The starting design is a nanobody that sits against a helix, a loop and a strand of its target, an HMA domain-containing protein from Pseudomonadota.

Target: MASATIKVEGMTCGGCVKSIENAIQEQPGVQQVTASLNEGTVAVDFDTNVIQQTAIEQAIEKAGFDITA

Starting nanobody: QVQLQESGGGLVQPGGSLRLSCAASGDFDSINHMGWYRQAPGHQRELVAVKAKHGTAYYTESVKGRFTISRDNARKMVYLQMNSLKPEDTAVYYCNAQEWDRSGGTLRAYNYWGQGTQVTVSS

Structure prediction before any mutation:
Amino acid sequence: MASATIKVEGMTCGGCVKSIENAIQEQPGVQQVTASLNEGTVAVDFDTNVIQQTAIEQAIEKAGFDITA
Amino acid sequence: QVQLQESGGGLVQPGGSLRLSCAASGDFDSINHMGWYRQAPGHQRELVAVKAKHGTAYYTESVKGRFTISRDNARKMVYLQMNSLKPEDTAVYYCNAQEWDRSGGTLRAYNYWGQGTQVTVSS
């Protein structure tokens, strides 16, 4: 089990948060998702035996949002 | 409030097949993800297969191409078809169901587990 905080560009409203949350919830191995509009971040807890952080980031990008490094 | 019961485990020779079944009772419509995990002696429980409500099935690499997960919502059943079984597939297999719940800005997966069914692959 691992945790990551992902900075997401363009996450500025509730609708954007829901879209990002839906994209992450569809991925296997994710156990918790916490979005922060103030920080522009999404914190995720996930099982590294099932999924890596890169797949979660790719799901966010597929939903139309950019990831900052 | 979902209860899960597995069946279909047993002893099989290498190369054989088994189909595991998981009967769900309770509030099945609230479940967004269904899956199968396994645990061998001395190992941590690991994911085998999961099917998201709106997504594709995922399989751990070691079973890809050999195992198939399916879901029958009308009968409240989830199946794992296991083909080309190998000794390393020997484990207790657990049915898992995930319900997502929101508390404030946080979504959490709550997990329900069956009792487990033993699968043994040996010559």

Numbering is sequential along each chain, with no antibody scheme. A structure prediction model supplies every pose and every effect of an edit, so neither is measured.

CDR3 runs along the target's strand, where binder Leu107 and Ala109 pair their backbones with target Val33 and Gln31. Binder Thr106, Arg108 and Asn111 hydrogen-bond to target Thr34, Gln32 and Gln31, respectively. Binder Trp100 lies across target Gln25, Val30, Gln31 and Val33, and binder Arg102 forms a salt bridge with target Glu21. In CDR1, His33 bonds to the backbone of target Gln25, while Val50 and Tyr58 of CDR2 rest on target Pro28. Each round edits the incumbent, the best design so far, and is compared with it.

In round 1, Val50Leu/Leu107Ala makes the binder a worse predicted partner for the target. The model finds no reliable pose. Alanine probably cannot reach target Glu21 and Gln25 as Leu107 does, though the larger leucine beside target Pro28 could also be responsible.

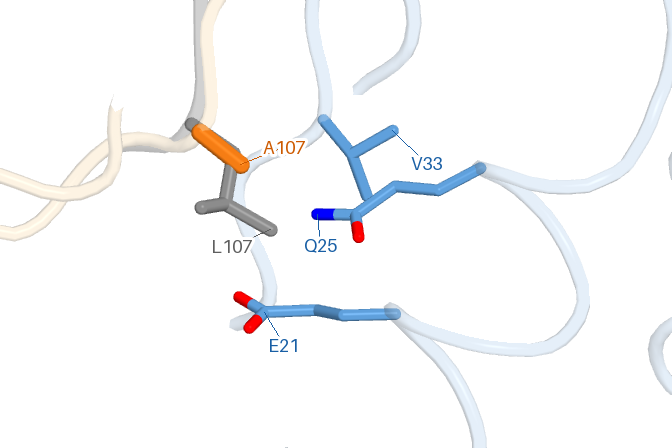
Leu107Ala beside target Glu21, Gln25 and Val33, with the old side chain gray, the new one orange and target residues blue. In every panel, a dashed line is a polar contact in that particular model; some don't hold up in repeat predictions, and the text doesn't count them.

Round 2 is Gly105Pro/Leu107Tyr, and the computed call is much worse. Placement becomes uncertain. Proline restricts a loop position that only grazes target Val33 to Ala35, and tyrosine may fit poorly where leucine meets the helix.

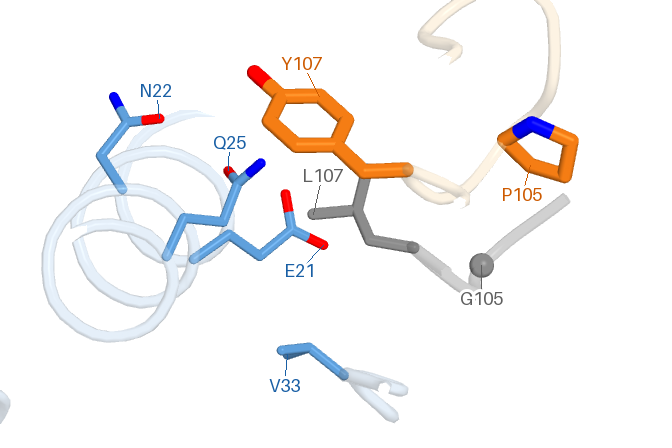
Gly105Pro/Leu107Tyr laid onto the incumbent's pose, near target Glu21, Gln25 and Val33.

In round 3, Leu107Arg/Asn111Ile produces far looser predicted binding. Arginine might seem to suit target Glu21, but no dependable pose emerges. It replaces compact nonpolar packing with a flexible charge, while isoleucine cannot make the side-chain hydrogen bond to target Gln31.

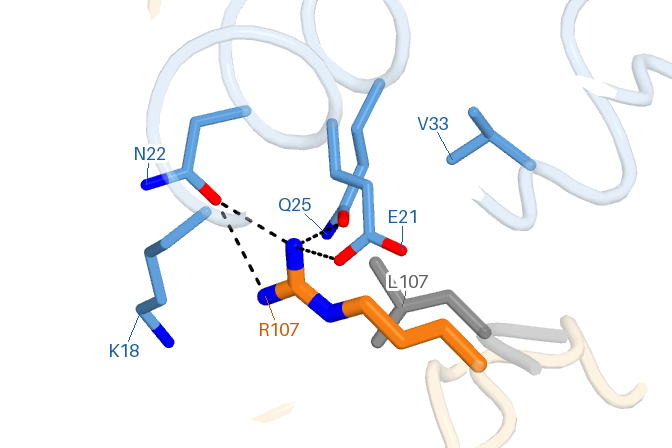
Leu107Arg with target Lys18, Glu21, Gln25 and Val33.

In round 4's Gln98Asn/Arg108Gln variant, the modelled interaction is greatly weakened, and the pose is unresolved. Binder Gln98 only brushes target Val30 and Gln31, whereas Arg108 both bonds to and lies against target Gln32. Shortening the arginine is the likelier cause, though it is not isolated.

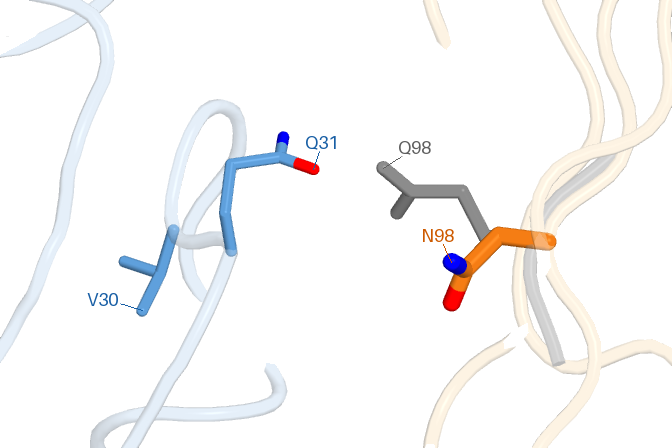
Gln98Asn on the incumbent's pose, beside target Val30 and Gln31.

Following Tyr58Glu/Arg108Gly in round 5, the binder is expected to hold far less tightly. It has no trustworthy placement. Glutamate offers target Pro28 a charge instead of a ring, and glycine leaves no side chain for target Gln32, so two contacts are plausibly lost together.

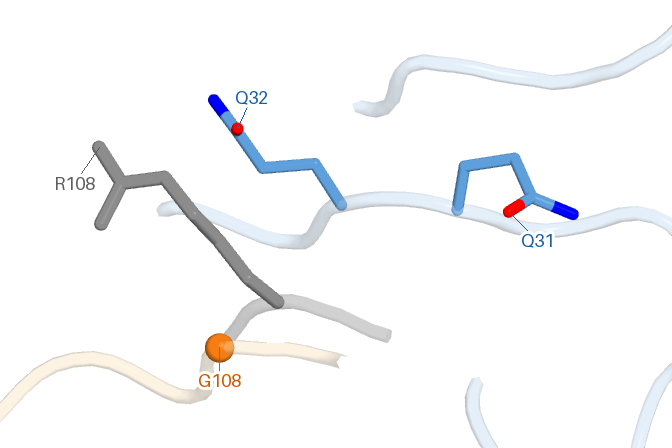
Arg108Gly overlaid on the incumbent's pose, with target Gln31 and Gln32.

The predicted effect of round 6, Gly55Leu/Ala109Tyr, is strongly detrimental. The model cannot settle the complex. Binder Gly55 has no steady target contact, but its flexibility may matter to CDR2. Alternatively, a rigid ring at 109 may disturb the backbone pairing with target Gln31.

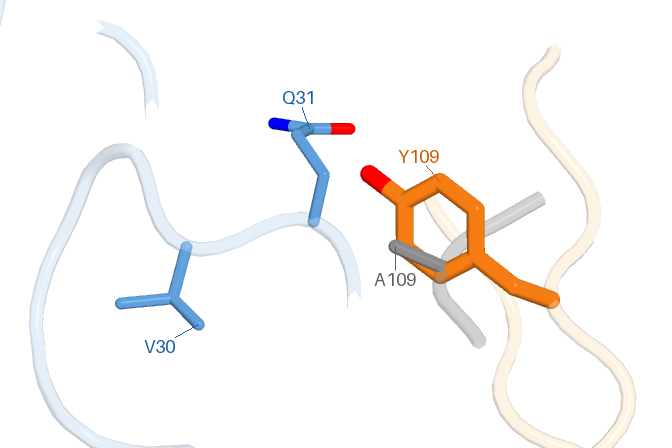
Ala109Tyr set onto the incumbent's pose, next to target Val30 and Gln31.

In round 7, Thr56Ile/Tyr58Phe improves predicted binding, and the variant becomes the incumbent. Phenylalanine keeps the ring on target Pro28, position 56 still has no consistent partner, and binder Asn111 loses its bond to target Gln31. These contacts do not explain the gain.

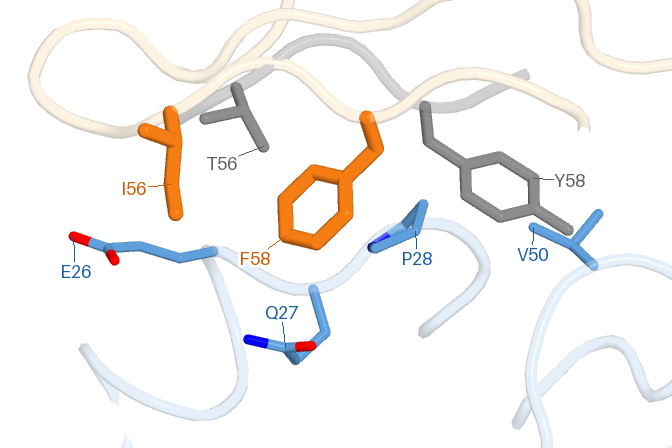
Thr56Ile/Tyr58Phe near target Glu26, Pro28 and Val50.

For round 8, Gly105Thr/Ala109Arg, the computed verdict is much worse. Both edits enlarge small CDR3 residues facing the target's strand, one near Thr34 and one paired with Gln31. With no credible pose, the reason is unclear.

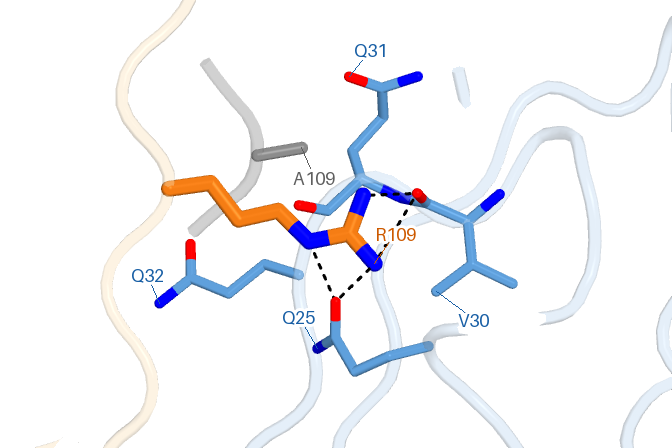
Ala109Arg among target Gln25, Val30, Gln31 and Gln32.

Round 9, His33Lys/Trp100Thr, gives far looser modelled binding, and the pose is uncertain. In the incumbent, binder His33 bonds to target Gln25's backbone and leans on Glu26. Lysine may not reproduce that geometry, and threonine is probably too small to span tryptophan's patch between helix and strand.

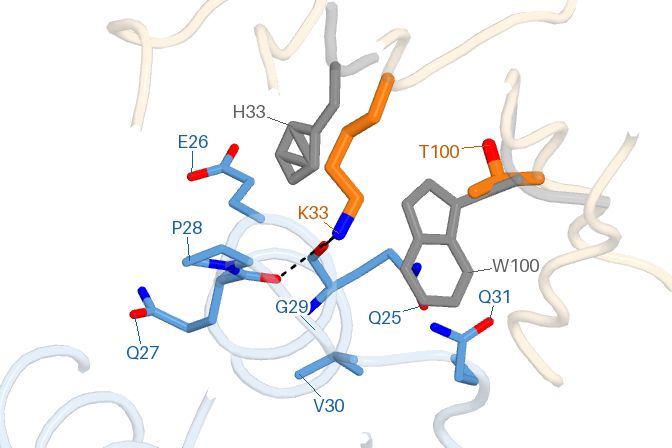
His33Lys/Trp100Thr facing the target stretch from Gln25 to Gln31.

With Phe58Leu/Ala109Thr in round 10, the predicted interaction is sharply weakened. No reliable arrangement appears. Leucine stays nonpolar but lacks a flat face for target Pro28, and branched threonine may alter the fit against target Gln31.

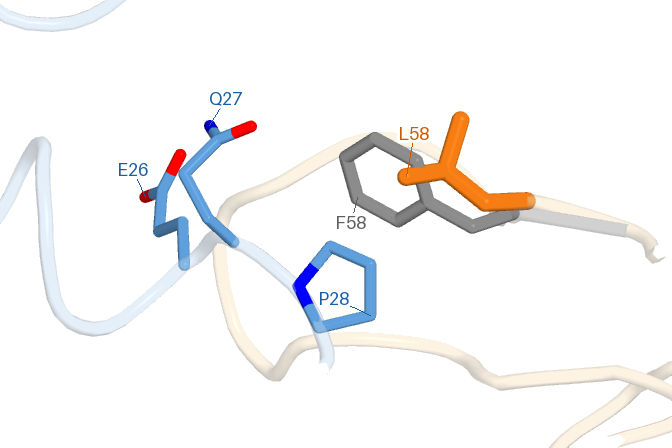
Phe58Leu placed on the incumbent's pose, by target Glu26, Gln27 and Pro28.

After round 11's Ala52Ser/Gly105Thr/Ala109Arg, the binder is expected to bind far more tightly, and all three edits carry forward. Where Ala52 had no steady contact, serine hydrogen-bonds to target Glu26, and binder His54 joins it. Arg109 keeps the pairing with target Gln31 and adds a bond to Val30's backbone. Thr105 remains peripheral, and binder His33 loses its bond to target Gln25.

This variant differs from round 8 only by Ala52Ser, so serine makes the difference in this background. Its small hydroxyl plausibly anchors CDR2 on the target's carboxylate.

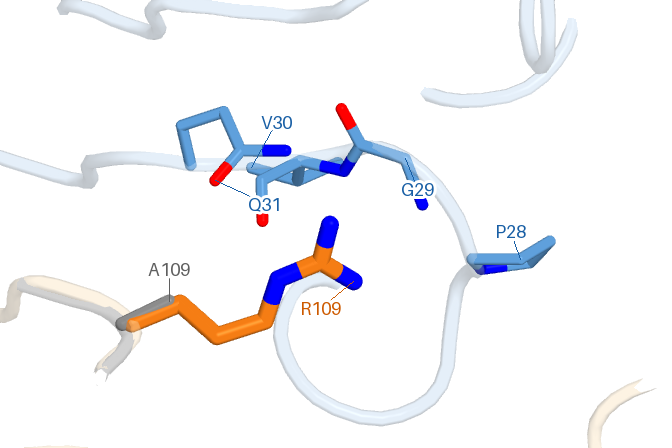
Ala109Arg alongside target Pro28, Gly29, Val30 and Gln31.

In round 12, Trp100Met/Thr105Leu has a strongly unfavorable computed effect. Methionine retains only target Gln25 from tryptophan's patch, the pose shifts, and binder Leu107 slips off Gln25. Position 105 still merely skims the surface, which suggests that losing the broad ring is the main cost.

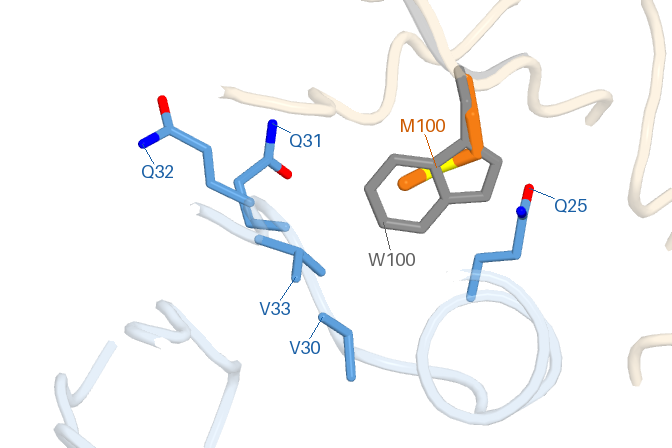
Trp100Met with target Gln25, Val30, Gln31 and Val33.

In round 13, Ser52Asp/Arg108Lys makes predicted binding much worse, leaving no dependable pose. Aspartate puts a negative charge where serine bonds to target Glu26, so repulsion is likely. Lysine keeps the charge at 108 but lacks arginine's flat end to lay against target Gln32.

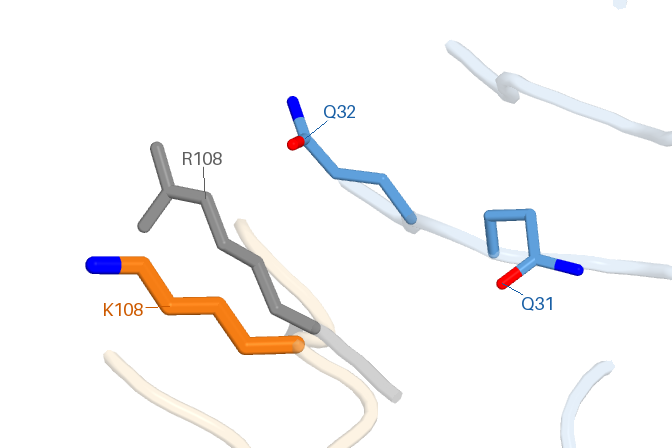
Arg108Lys superposed on the incumbent's pose, beside target Gln31 and Gln32.

Round 14 is Phe58Leu/Arg108Asn, and the modelled call is far worse. The docking is again uncertain. The ring over target Pro28 and the long side chain along target Gln32 go together, and either loss could account for the result.

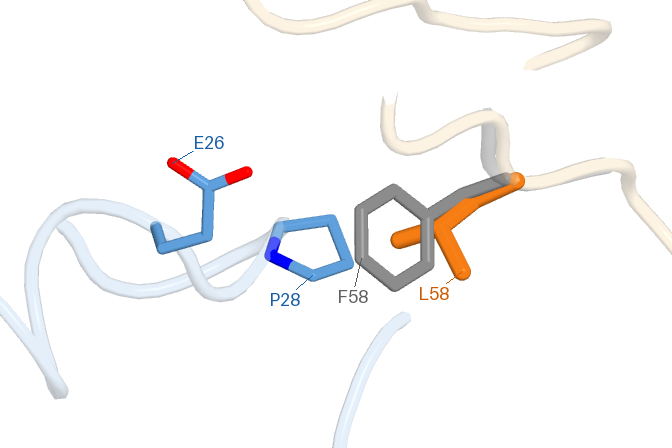
Phe58Leu laid onto the incumbent's pose, near target Glu26 and Pro28.

In round 15, Ser52Asn/Arg102Asn produces much looser expected binding, without a settled pose. Asparagine at 102 cannot form the salt bridge with target Glu21. At 52 it can still donate a hydrogen bond, but may be too bulky to meet target Glu26 as serine does.

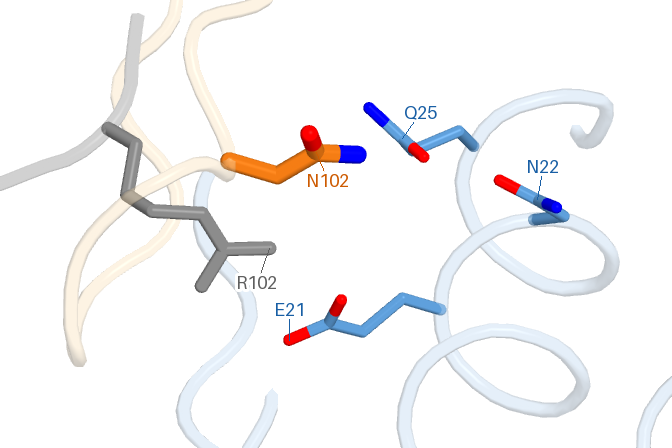
Arg102Asn on the incumbent's pose, with target Glu21, Asn22 and Gln25.

In round 16's Thr106Ile/Leu107Arg/Arg109His variant, the computed interaction is severely weakened. The model cannot place it reliably. Isoleucine removes the hydroxyl that bonds to target Thr34, and the other edits alter both residues that pair with the strand, so the blame cannot be divided.

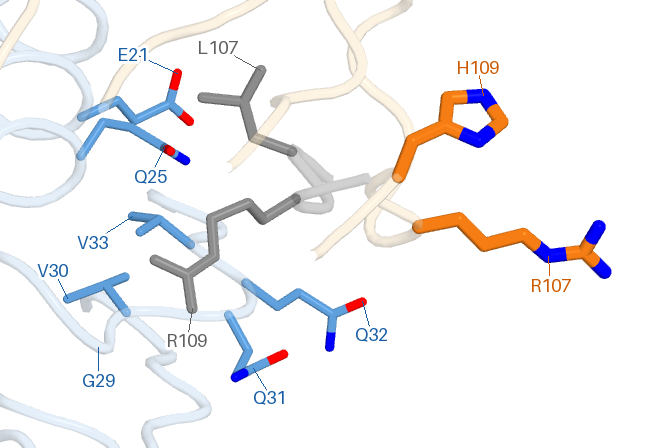
Leu107Arg/Arg109His against target Glu21, Gln25, Val30, Gln31 and Val33.

Following Phe58Met/Arg109Ser in round 17, the binder is predicted to bind less tightly. Yet contacts are added. Methionine touches target Gln27 as well as Pro28, and serine keeps the strand pairing while bonding to target Val30 and Gln31. Binder Gln44 reaches target Asn49, and binder Leu47 and Val50 meet Pro28. These gains leave the decline unexplained, though the missing ring at 58 may matter.

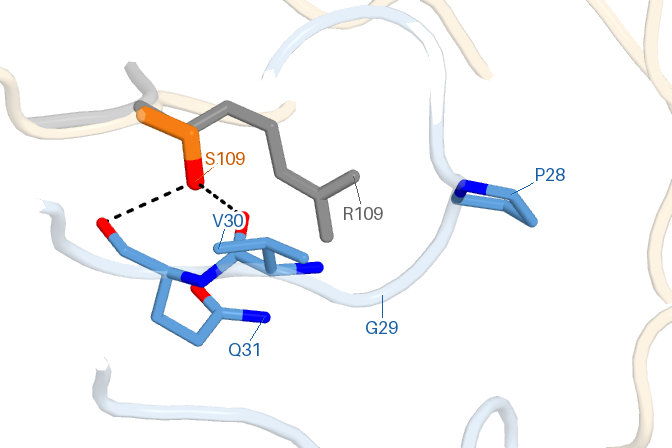
Arg109Ser beside target Pro28, Gly29, Val30 and Gln31.

The predicted effect of round 18, Phe58Tyr/Asn111His, is favorable, and both edits are kept. The restored tyrosine contacts target Val50 as well as Pro28. Histidine hydrogen-bonds to target Gln31, which the incumbent's asparagine only grazes, and binder Ile56 now rests on target Glu26. Either edit could supply the gain.

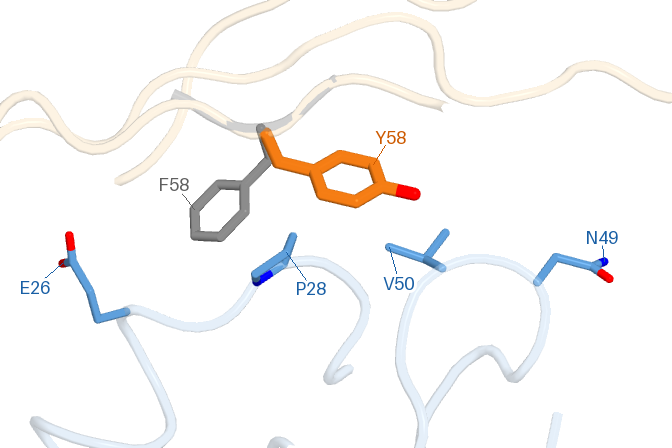
Phe58Tyr with target Glu26, Pro28, Asn49 and Val50.

This variant is the best overall, with a confidently modelled interface and far better predicted binding than the start. It carries Ala52Ser/Thr56Ile/Gly105Thr/Ala109Arg/Asn111His.

Final nanobody: QVQLQESGGGLVQPGGSLRLSCAASGDFDSINHMGWYRQAPGHQRELVAVKSKHGIAYYTESVKGRFTISRDNARKMVYLQMNSLKPEDTAVYYCNAQEWDRSGTTLRRYHYWGQGTQVTVSS

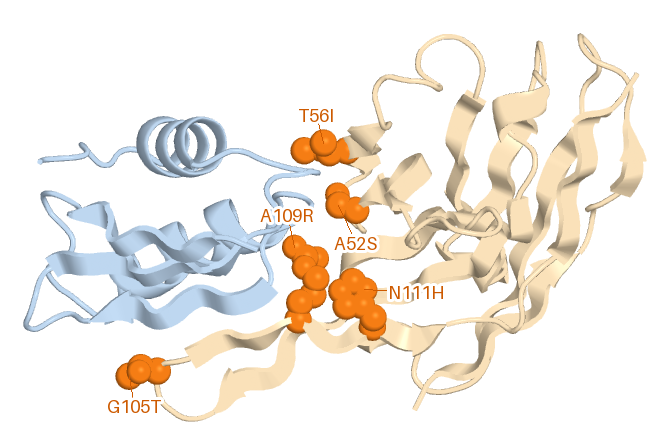
The whole final complex, target pale blue and binder pale orange, with side chains that differ from the start as orange spheres.

The predictions favor a binder whose CDR3 pairs with the target's strand at Gln31 and Val33, with side chains bridging to the helix. That means a broad tryptophan at binder position 100, leucine at 107 against target Glu21 and Gln25, and arginine at 102 for Glu21's charge. Along the strand, the best model has binder Thr106, Arg108 and His111 hydrogen-bonding to target Thr34, Gln32 and Gln31, while Arg109 reaches the backbone of target Gln27 and Val30.

Beside that strand, the models favor surrounding target Glu26 with hydrogen-bond donors. A small serine at binder position 52 has the clearest support, accompanied by His33, His54 and nonpolar packing from Ile56. Target Pro28 appears to prefer an aromatic ring at binder position 58.

The predictions argue against shrinking Trp100, replacing Leu107 or Arg108, removing the charge at 102, putting an acid or amide at 52, or losing the ring at 58. Each of those edits comes paired with others, so these cautions are inferences rather than separate tests.